# Side-chain replacements in a minibinder against nitrogen regulatory protein P-II

The target was nitrogen regulatory protein P-II from Portibacter lacus.

Target sequence: MLFKANVGITNGEKKNDCDGIRSFIIVTSLQCQINSKHFYKVNKTKLMKKIEAIIRSSKFDDVKDALAAIHVDFFTFMEVKGFGKQKGEQVVYRGAVYDVGYIARMKLDIYSKDDDCEEIVNIIMDSAKTGEIGDGKVIVTDISEMWSVRLGTKNESAL

Starting binder: PDPWSQRVLANLPDPADREAARQVMAKLDAGGRLSQDDFRFLLRVFDEARQAGNKILKYMILYLLREGARNNQ

Modelled complex:
Amino acid sequence: MLFKANVGITNGEKKNDCDGIRSFIIVTSLQCQINSKHFYKVNKTKLMKKIEAIIRSSKFDDVKDALAAIHVDFFTFMEVKGFGKQKGEQVVYRGAVYDVGYIARMKLDIYSKDDDCEEIVNIIMDSAKTGEIGDGKVIVTDISEMWSVRLGTKNESAL
Amino acid sequence: PDPWSQRVLANLPDPADREAARQVMAKLDAGGRLSQDDFRFLLRVFDEARQAGNKILKYMILYLLREGARNNQ
């Protein structure tokens, strides 16, 4: 859905809430307009982004592979526990099954340029989604400054 | 050839598509511009990957489309 921006009226089609209105012609049109806009050089006041993705542990490999497919090869991650509306997971301990009141999730922290952020979010959303309660959340936060400990470089140069 | 590019080629069973993808990737590695035929090729493969449920190929082709867009400015 990276190609929806800047399309005004296309082909005279006025789809109300159709999520699948992307024909080959519409995608080609949107790509040309997005290309023009995305490579437009502007003086940026935009900040880098921290992308925090809380996803099902079972989706971690899918999300990792999707990120690698767009050359996002670096991020940090940790296992987290959450409370929510979803039933807790069951745990086997010494041959007994227990129903705990919380669930295991994976939290990924990804740092990106502003211009790359939307694509990264969309790829995480597409690769992590099941459609069920408990799919998680993606949170985007502005980064005031990021420094490379090794190089002493800042922001985009710290990536 | 790098592992990323080899994975693109491995997901394209048609030899003509593999050759077209090689040429597109070589152009992008050189910082070159993509032609309209290059974009039509990538968009066709993107749509075929999407319809086939091949998400990894879909994402990789989307990356190539974005790189082509950046180079053509």
């Amino acid at each position: 859905m990276l190609f929806k921006a800047n399309v005004g009226i296309t082909n005279g089609e006025k789809k109300n809430d159709c999520d699948g209105i992307r024909s080959f012609i519409i995608v080609t049109s949107l790509q040309c307009q997005i290309n023009s806009k995305h490579f437009y050089k502007v003086n940026k006041t935009k900040l880098m982004k921290k992308i925090e993705a809380i996803i099902r542990s079972s989706k971690f490999d899918d999300v990792k592979d999707a990120l690698a497919a767009i050359h996002v090869d670096f991020f940090t991650f940790m296992e987290v526990k959450g409370f929510g509306k979803q039933k807790g997971e069951q745990v086997v301990y010494r041959g007994a099954v227990y129903d705990v009141g919380y669930i295991a999730r994976m939290k990924l922290d990804i740092y990106s340029k502003d211009d790359d952020c939307e694509e990264i979010v969309n790829i995480i959303m597409d690769s992590a989604k099941t459609g069920e309660i408990g799919d998680g959340k993606v949170i985007v936060t502005d980064i005031s400054e990021m420094w490379s400990v090794r190089l002493g470089t800042k922001n985009e140069s710290a990536l | 050839p790098d592992p990323w590019s080899q994975r693109v080629l491995a997901n394209l069973p048609d030899p003509a598509d593999r050759e077209a993808a090689r040429q597109v990737m070589a152009k992008l590695d050189a910082g070159g511009r993509l032609s309209q035929d290059d974009f039509r090729f990538l968009l066709r493969v993107f749509d075929e990957a999407r319809q086939a449920g091949n998400k990894i190929l879909k994402y990789m082709i989307l990356y190539l489309l974005r790189e082509g867009a950046r180079n053509n400015q």

All structures and binding outcomes here were computed predictions, with no experiment behind them.

1. The starting binder was the first parent sequence, the design to beat. I56R and Y59V altered its fourth helix, where I56 rested against target D65, and Y59 lay against target A66, I123, D126 and S127, hydrogen-bonding to D126. The prediction was that these replacements would severely compromise binding. The mutant could not be placed reliably on the target. Valine lacks tyrosine's reach and hydroxyl, although the bulky, charged R56 may also have interfered.

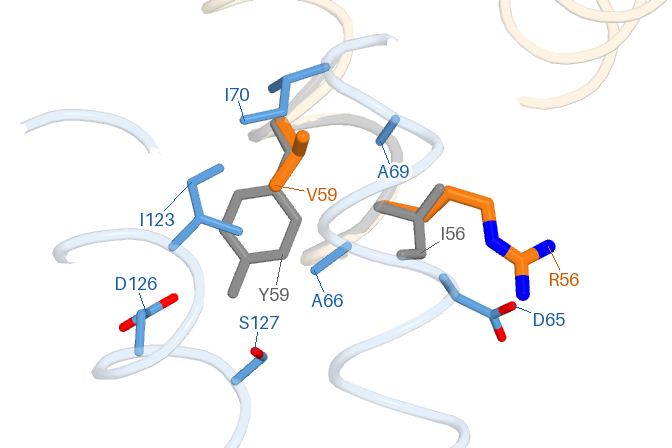
Y59V and I56R overlaid on the parent's pose by target D65, A66, I123 and D126, with old side chains gray, new ones orange and target residues blue. Only one of the repeated predictions is pictured each time, with dashes for its possible hydrogen bonds; the text goes by what most predictions agree on, which may be fewer bonds.

2. R50K replaced a third-helix arginine that had no lasting hold on the target. Taken on its own, it appeared to favor binding in the model, and the mutant became the parent sequence. The binder shifted, and K50 formed a salt bridge with target D19. Both residues are positive, so lysine's slimmer tip may have suited that spot better.

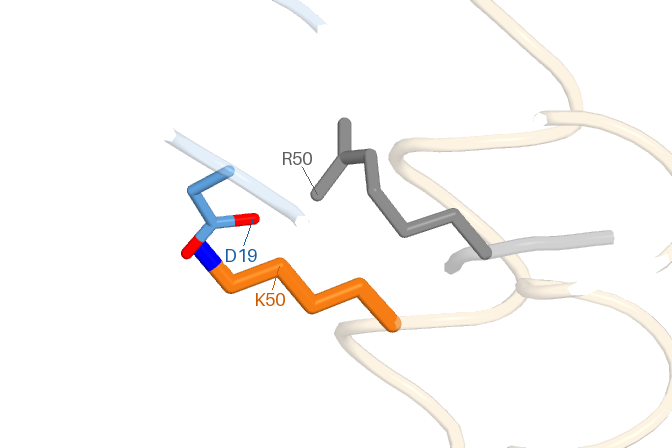
R50K beside target D19.

3. L34F changed a loop residue with no stable target contact, while L43E changed a third-helix leucine that, in the new parent's pose, touched target F3 and R22. Under this pair, predicted affinity moved upward, and both were carried forward. The pose changed, and neither new residue engaged the target, so the contacts left the gain unexplained.

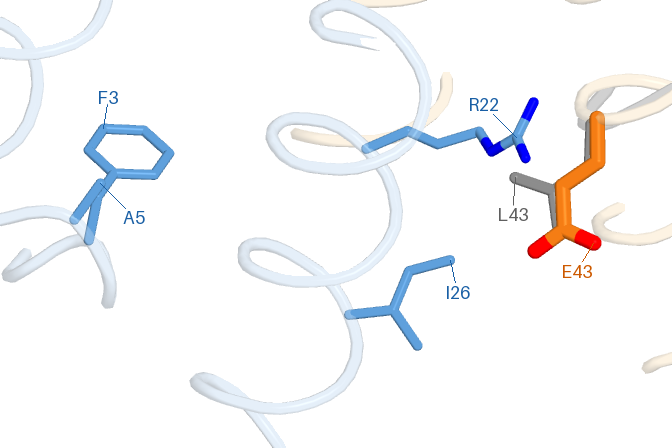
L43E near target F3, A5, R22 and I26.

4. Y63H replaced a fourth-helix tyrosine lying against target I70 and H71. Benchmarked against the parent sequence, the mutant ranked lower for predicted binding. H63 kept I70 and hydrogen-bonded to target E119, but left H71. As the binder moved, its K55 lost a hydrogen bond to the backbone of target D126, and its E67 approached the similarly negative target D116 and E119. The new bond probably could not repay the lost packing and added repulsion.

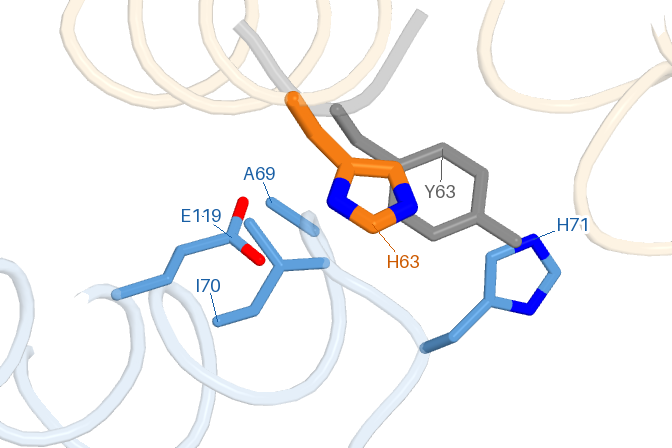
Y63H among target I70, H71 and E119.

5. K50R and L65W changed third- and fourth-helix residues that made no persistent target contact, K50 having by now let go of target D19. According to the structural model, binding was essentially unaffected, and the parent sequence stayed. R50 hydrogen-bonded to the backbone of target D19, W65 met target I21 and I25, and binder F46 and L62 reached target I21 and F24. However, binder R66 lost its salt bridge to target D116 in the altered pose, perhaps cancelling those gains.

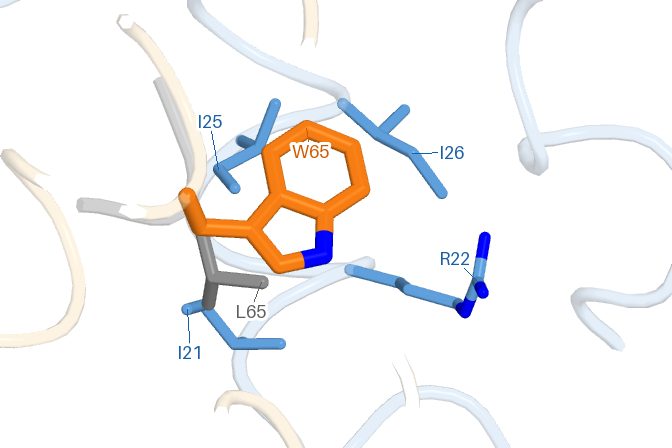
L65W beside target I21, R22, I25 and I26.

6. E43N, L65F and R66Y came together. Only R66, on the fourth helix, had held the target, through salt bridges to D116 and E119. Once these were in the sequence, expected affinity was far lower. Y66 still touched target E119 but had no charge to pair with it, a likely cause, while N43 and F65 found no partners. The shifted binder also lost hydrogen bonds from W4 and K55 to the target backbone, and its E67 neared the target's acidic pair.

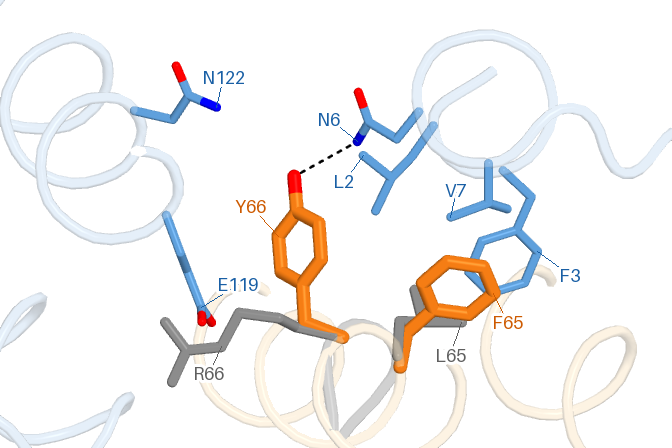
R66Y and L65F near target F3, E119 and N122, with the old binder overlaid on the new pose.

7. P3E replaced a first-helix proline that did not engage the target. The model suggested that this would leave binding about the same, and it was not kept. Although the pose moved, E3 also stayed clear of the target, which probably explained the indifference.

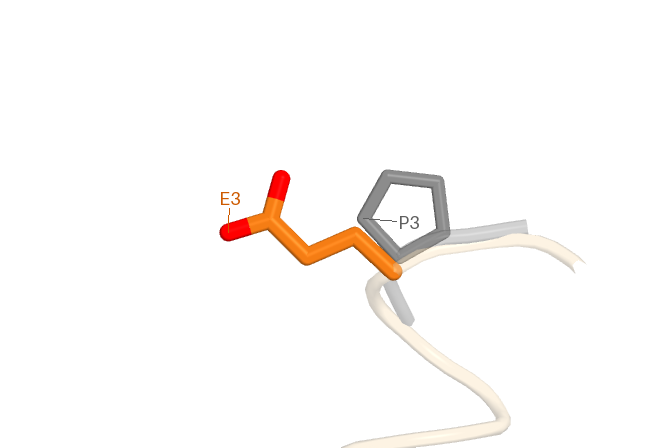
P3E, with no target residue close enough to draw.

8. A69E and R70K altered the fourth helix. Binder A69 had no regular partner, whereas R70 formed a salt bridge with target D116 and a hydrogen bond to the backbone of target D115. Taken together, they appeared to disfavor binding strongly in the prediction. In the new pose, K70 kept the salt bridge but not the backbone bond, and E69 contacted nothing consistently. Either the loss of arginine's forked tip or the extra negative charge near an acidic patch could have been responsible.

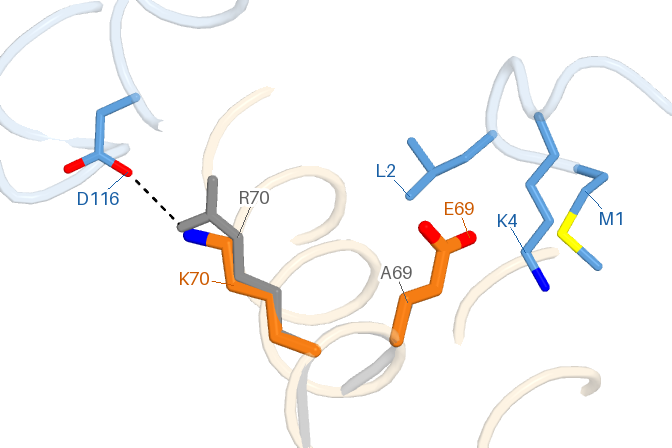
R70K and A69E near target M1, K4 and D116, with the old binder overlaid on the new pose.

9. W4M was paired with R70Y. W4, on the first helix, lay against target A69 and H71 and hydrogen-bonded to the backbone of target A68 and A69, while R70 held target D115 and D116. Under these replacements, computed affinity fell steeply. No trustworthy pose emerged. Methionine lacks tryptophan's ring and side-chain NH, and tyrosine lacks arginine's charge, so either loss may have mattered.

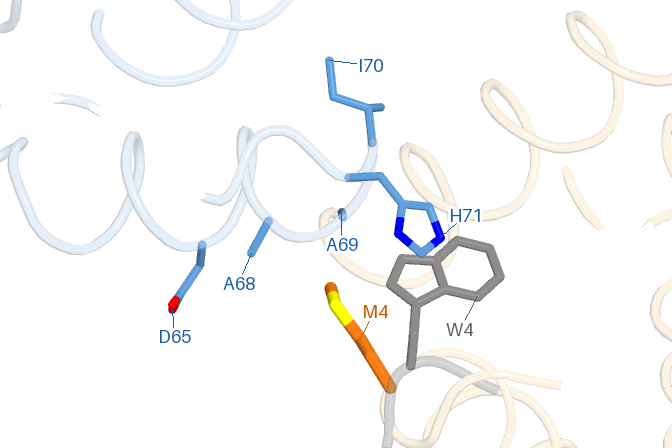
W4M overlaid on the parent's pose by target A68, A69 and H71.

10. E43Y changed a residue with no settled target contact, and Y59V again replaced the tyrosine spanning target A66, I123, D126 and S127. Against the parent sequence, the mutant ranked far lower for predicted binding. The model again found no dependable arrangement. Y59V was shared with mutant 1, making the missing tyrosine the stronger suspect.

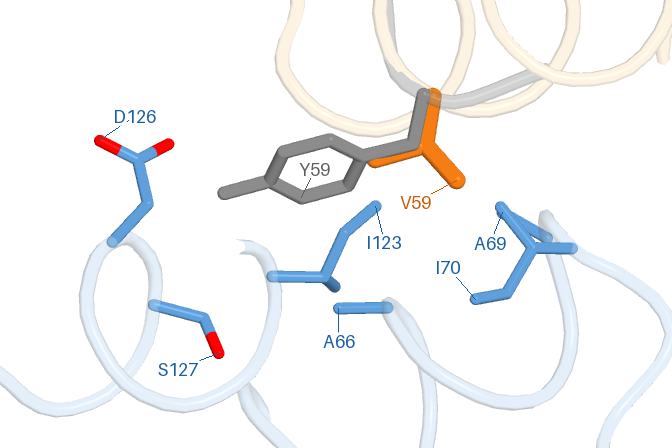
Y59V overlaid on the parent's pose by target A66, I123, D126 and S127.

11. W4F, K58M and R70K replaced the tryptophan at target A68, A69 and H71, a fourth-helix lysine salt-bridged to target D126, and the arginine at target D115 and D116. According to the model, binding decreased sharply. The binder's position became uncertain. F4 remained aromatic without a side-chain hydrogen-bond donor, M58 lost the charge, and K70 had less reach. These plausible costs could not be separated.

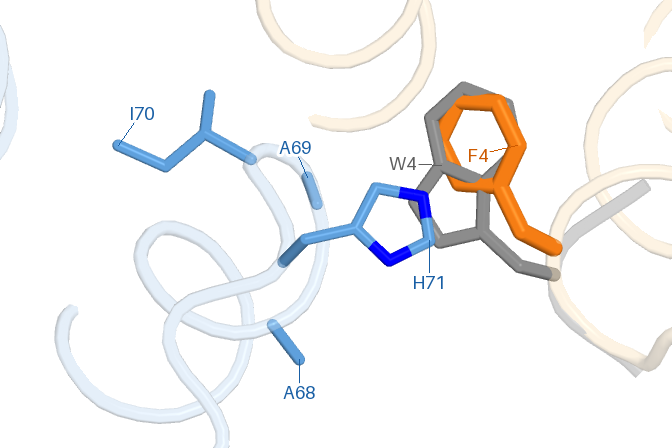
W4F overlaid on the parent's pose by target A68, A69 and H71.

12. D47E, A69S and Q73M changed residues in the third helix, fourth helix and tail, none in sustained contact with the target. With these in the sequence, predicted affinity was lower. The binder moved, but the new side chains found no partners either, so the contacts offered no explanation.

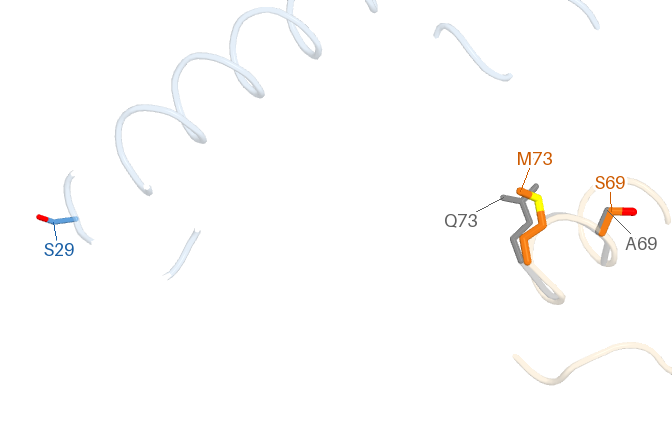
Q73M and A69S, with target S29 nearby.

13. E43Y, L62F and Q73A were combined. E43 and Q73 had no firm target contacts, and L62, on the fourth helix, only grazed target E119 and I123. The prediction was that these would improve binding, and the mutant became the parent sequence. F62 settled against target E119 and I123, while Y43 and A73 stayed unengaged. The pose adjusted, and binder R70 lost its bond to the target D115 backbone. The larger ring probably filled space that leucine had left open, although it was never tested alone.

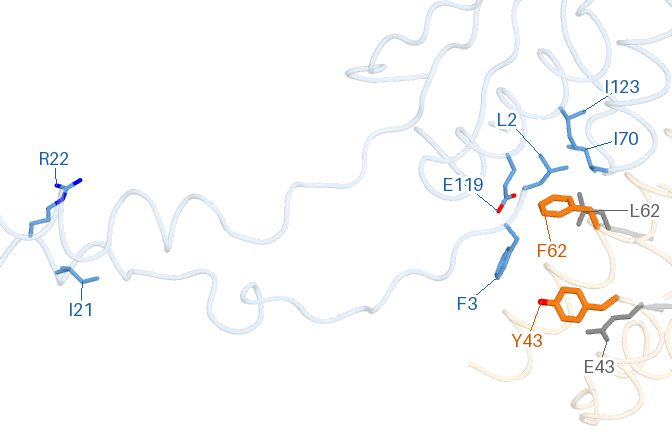
L62F and E43Y, with target F3, R22, E119 and I123.

14. R7N, Y59S and R70N replaced a first-helix arginine that brushed target D65, the tyrosine over target A66, I123, D126 and S127, and the arginine paired with target D116. As a group, they appeared to disfavor modelled binding heavily. No credible complex resulted. Serine offered a hydroxyl without tyrosine's reach or surface, but removing positive charge near target acids could also have contributed.

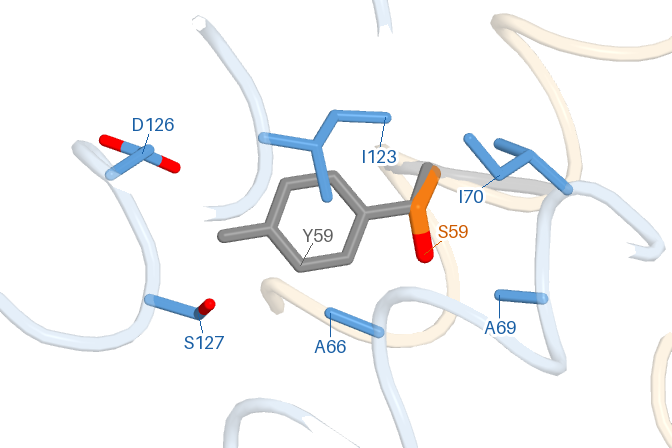
Y59S overlaid on the parent's pose by target A66, I123, D126 and S127.

15. R66K replaced the arginine that bridged target D116 and E119. Under this replacement, predicted affinity dropped far below the parent's. K66 paired with E119 but not D116, and in the shifted pose binder F62 left target I123. Positive charge was evidently insufficient, probably because spanning the acids required arginine's length and broad guanidinium group.

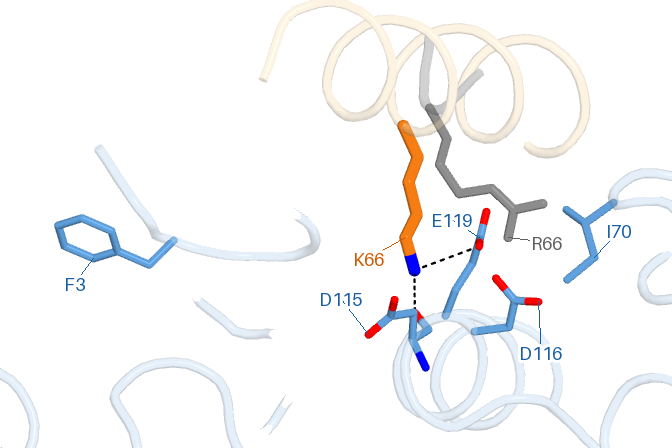
R66K beside target D115, D116 and E119.

16. Y59K changed only the tyrosine covering target A66, I123, D126 and S127. Benchmarked against the parent sequence, it ranked far lower for predicted binding. The model could not position the mutant with confidence. Lysine might in principle have paired with target D126, but, like valine and serine, it lacked the flat ring that this partly hydrophobic surface seemed to need.

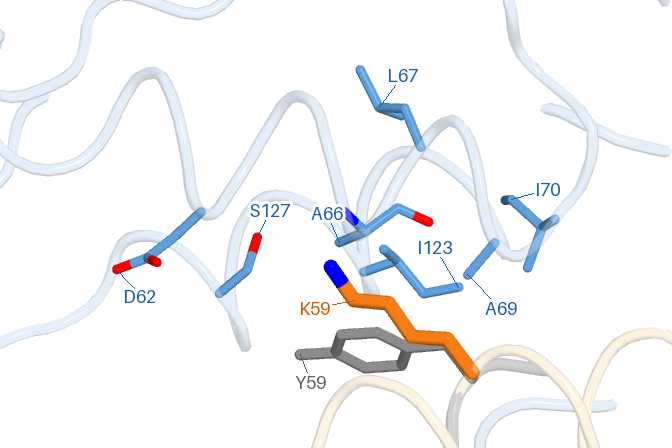
Y59K overlaid on the parent's pose by target A66, I70, I123 and S127.

The best design overall was mutant 13, carrying L34F, L43Y, R50K, L62F and Q73A relative to the start. Its predicted binding was far better than the starting binder's, and its interface was modelled with confidence.

Final binder: PDPWSQRVLANLPDPADREAARQVMAKLDAGGRFSQDDFRFLYRVFDEAKQAGNKILKYMIFYLLREGARNNA

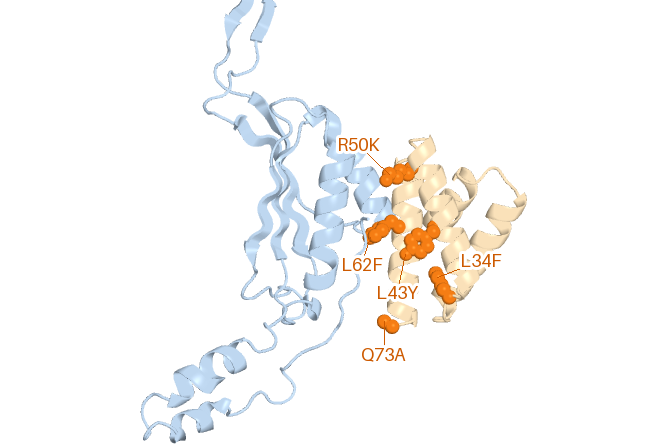
The final complex, with the target pale blue, the binder pale orange and side chains differing from the start as orange spheres.

The predictions favored a binder whose fourth helix laid aromatic rings on the target's helical face: Y59 over target A66, I123, D126 and S127, Y63 against target I70 and H71, and probably F62 against target E119 and I123. Binder I56 and M60 added packing on target D65 and A69. From the first helix, W4 supplied a ring and hydrogen bonding at target A68, A69 and H71, although it was only ever replaced alongside other residues.

Around these rings, the predictions favored positive side chains facing target acids. Binder R66 spanned target D116 and E119, where lysine was no substitute. With less direct evidence, R70 suited target D116, and K58 and K55 suited the side chain and backbone of target D126. The predictions argued against removing the ring at binder position 59, shrinking it at 63, giving up either arginine, or bringing binder acids toward target D116 and E119. Extra contacts with target I21, F24 and I25 brought no net predicted gain when the R66 bridge to D116 was lost.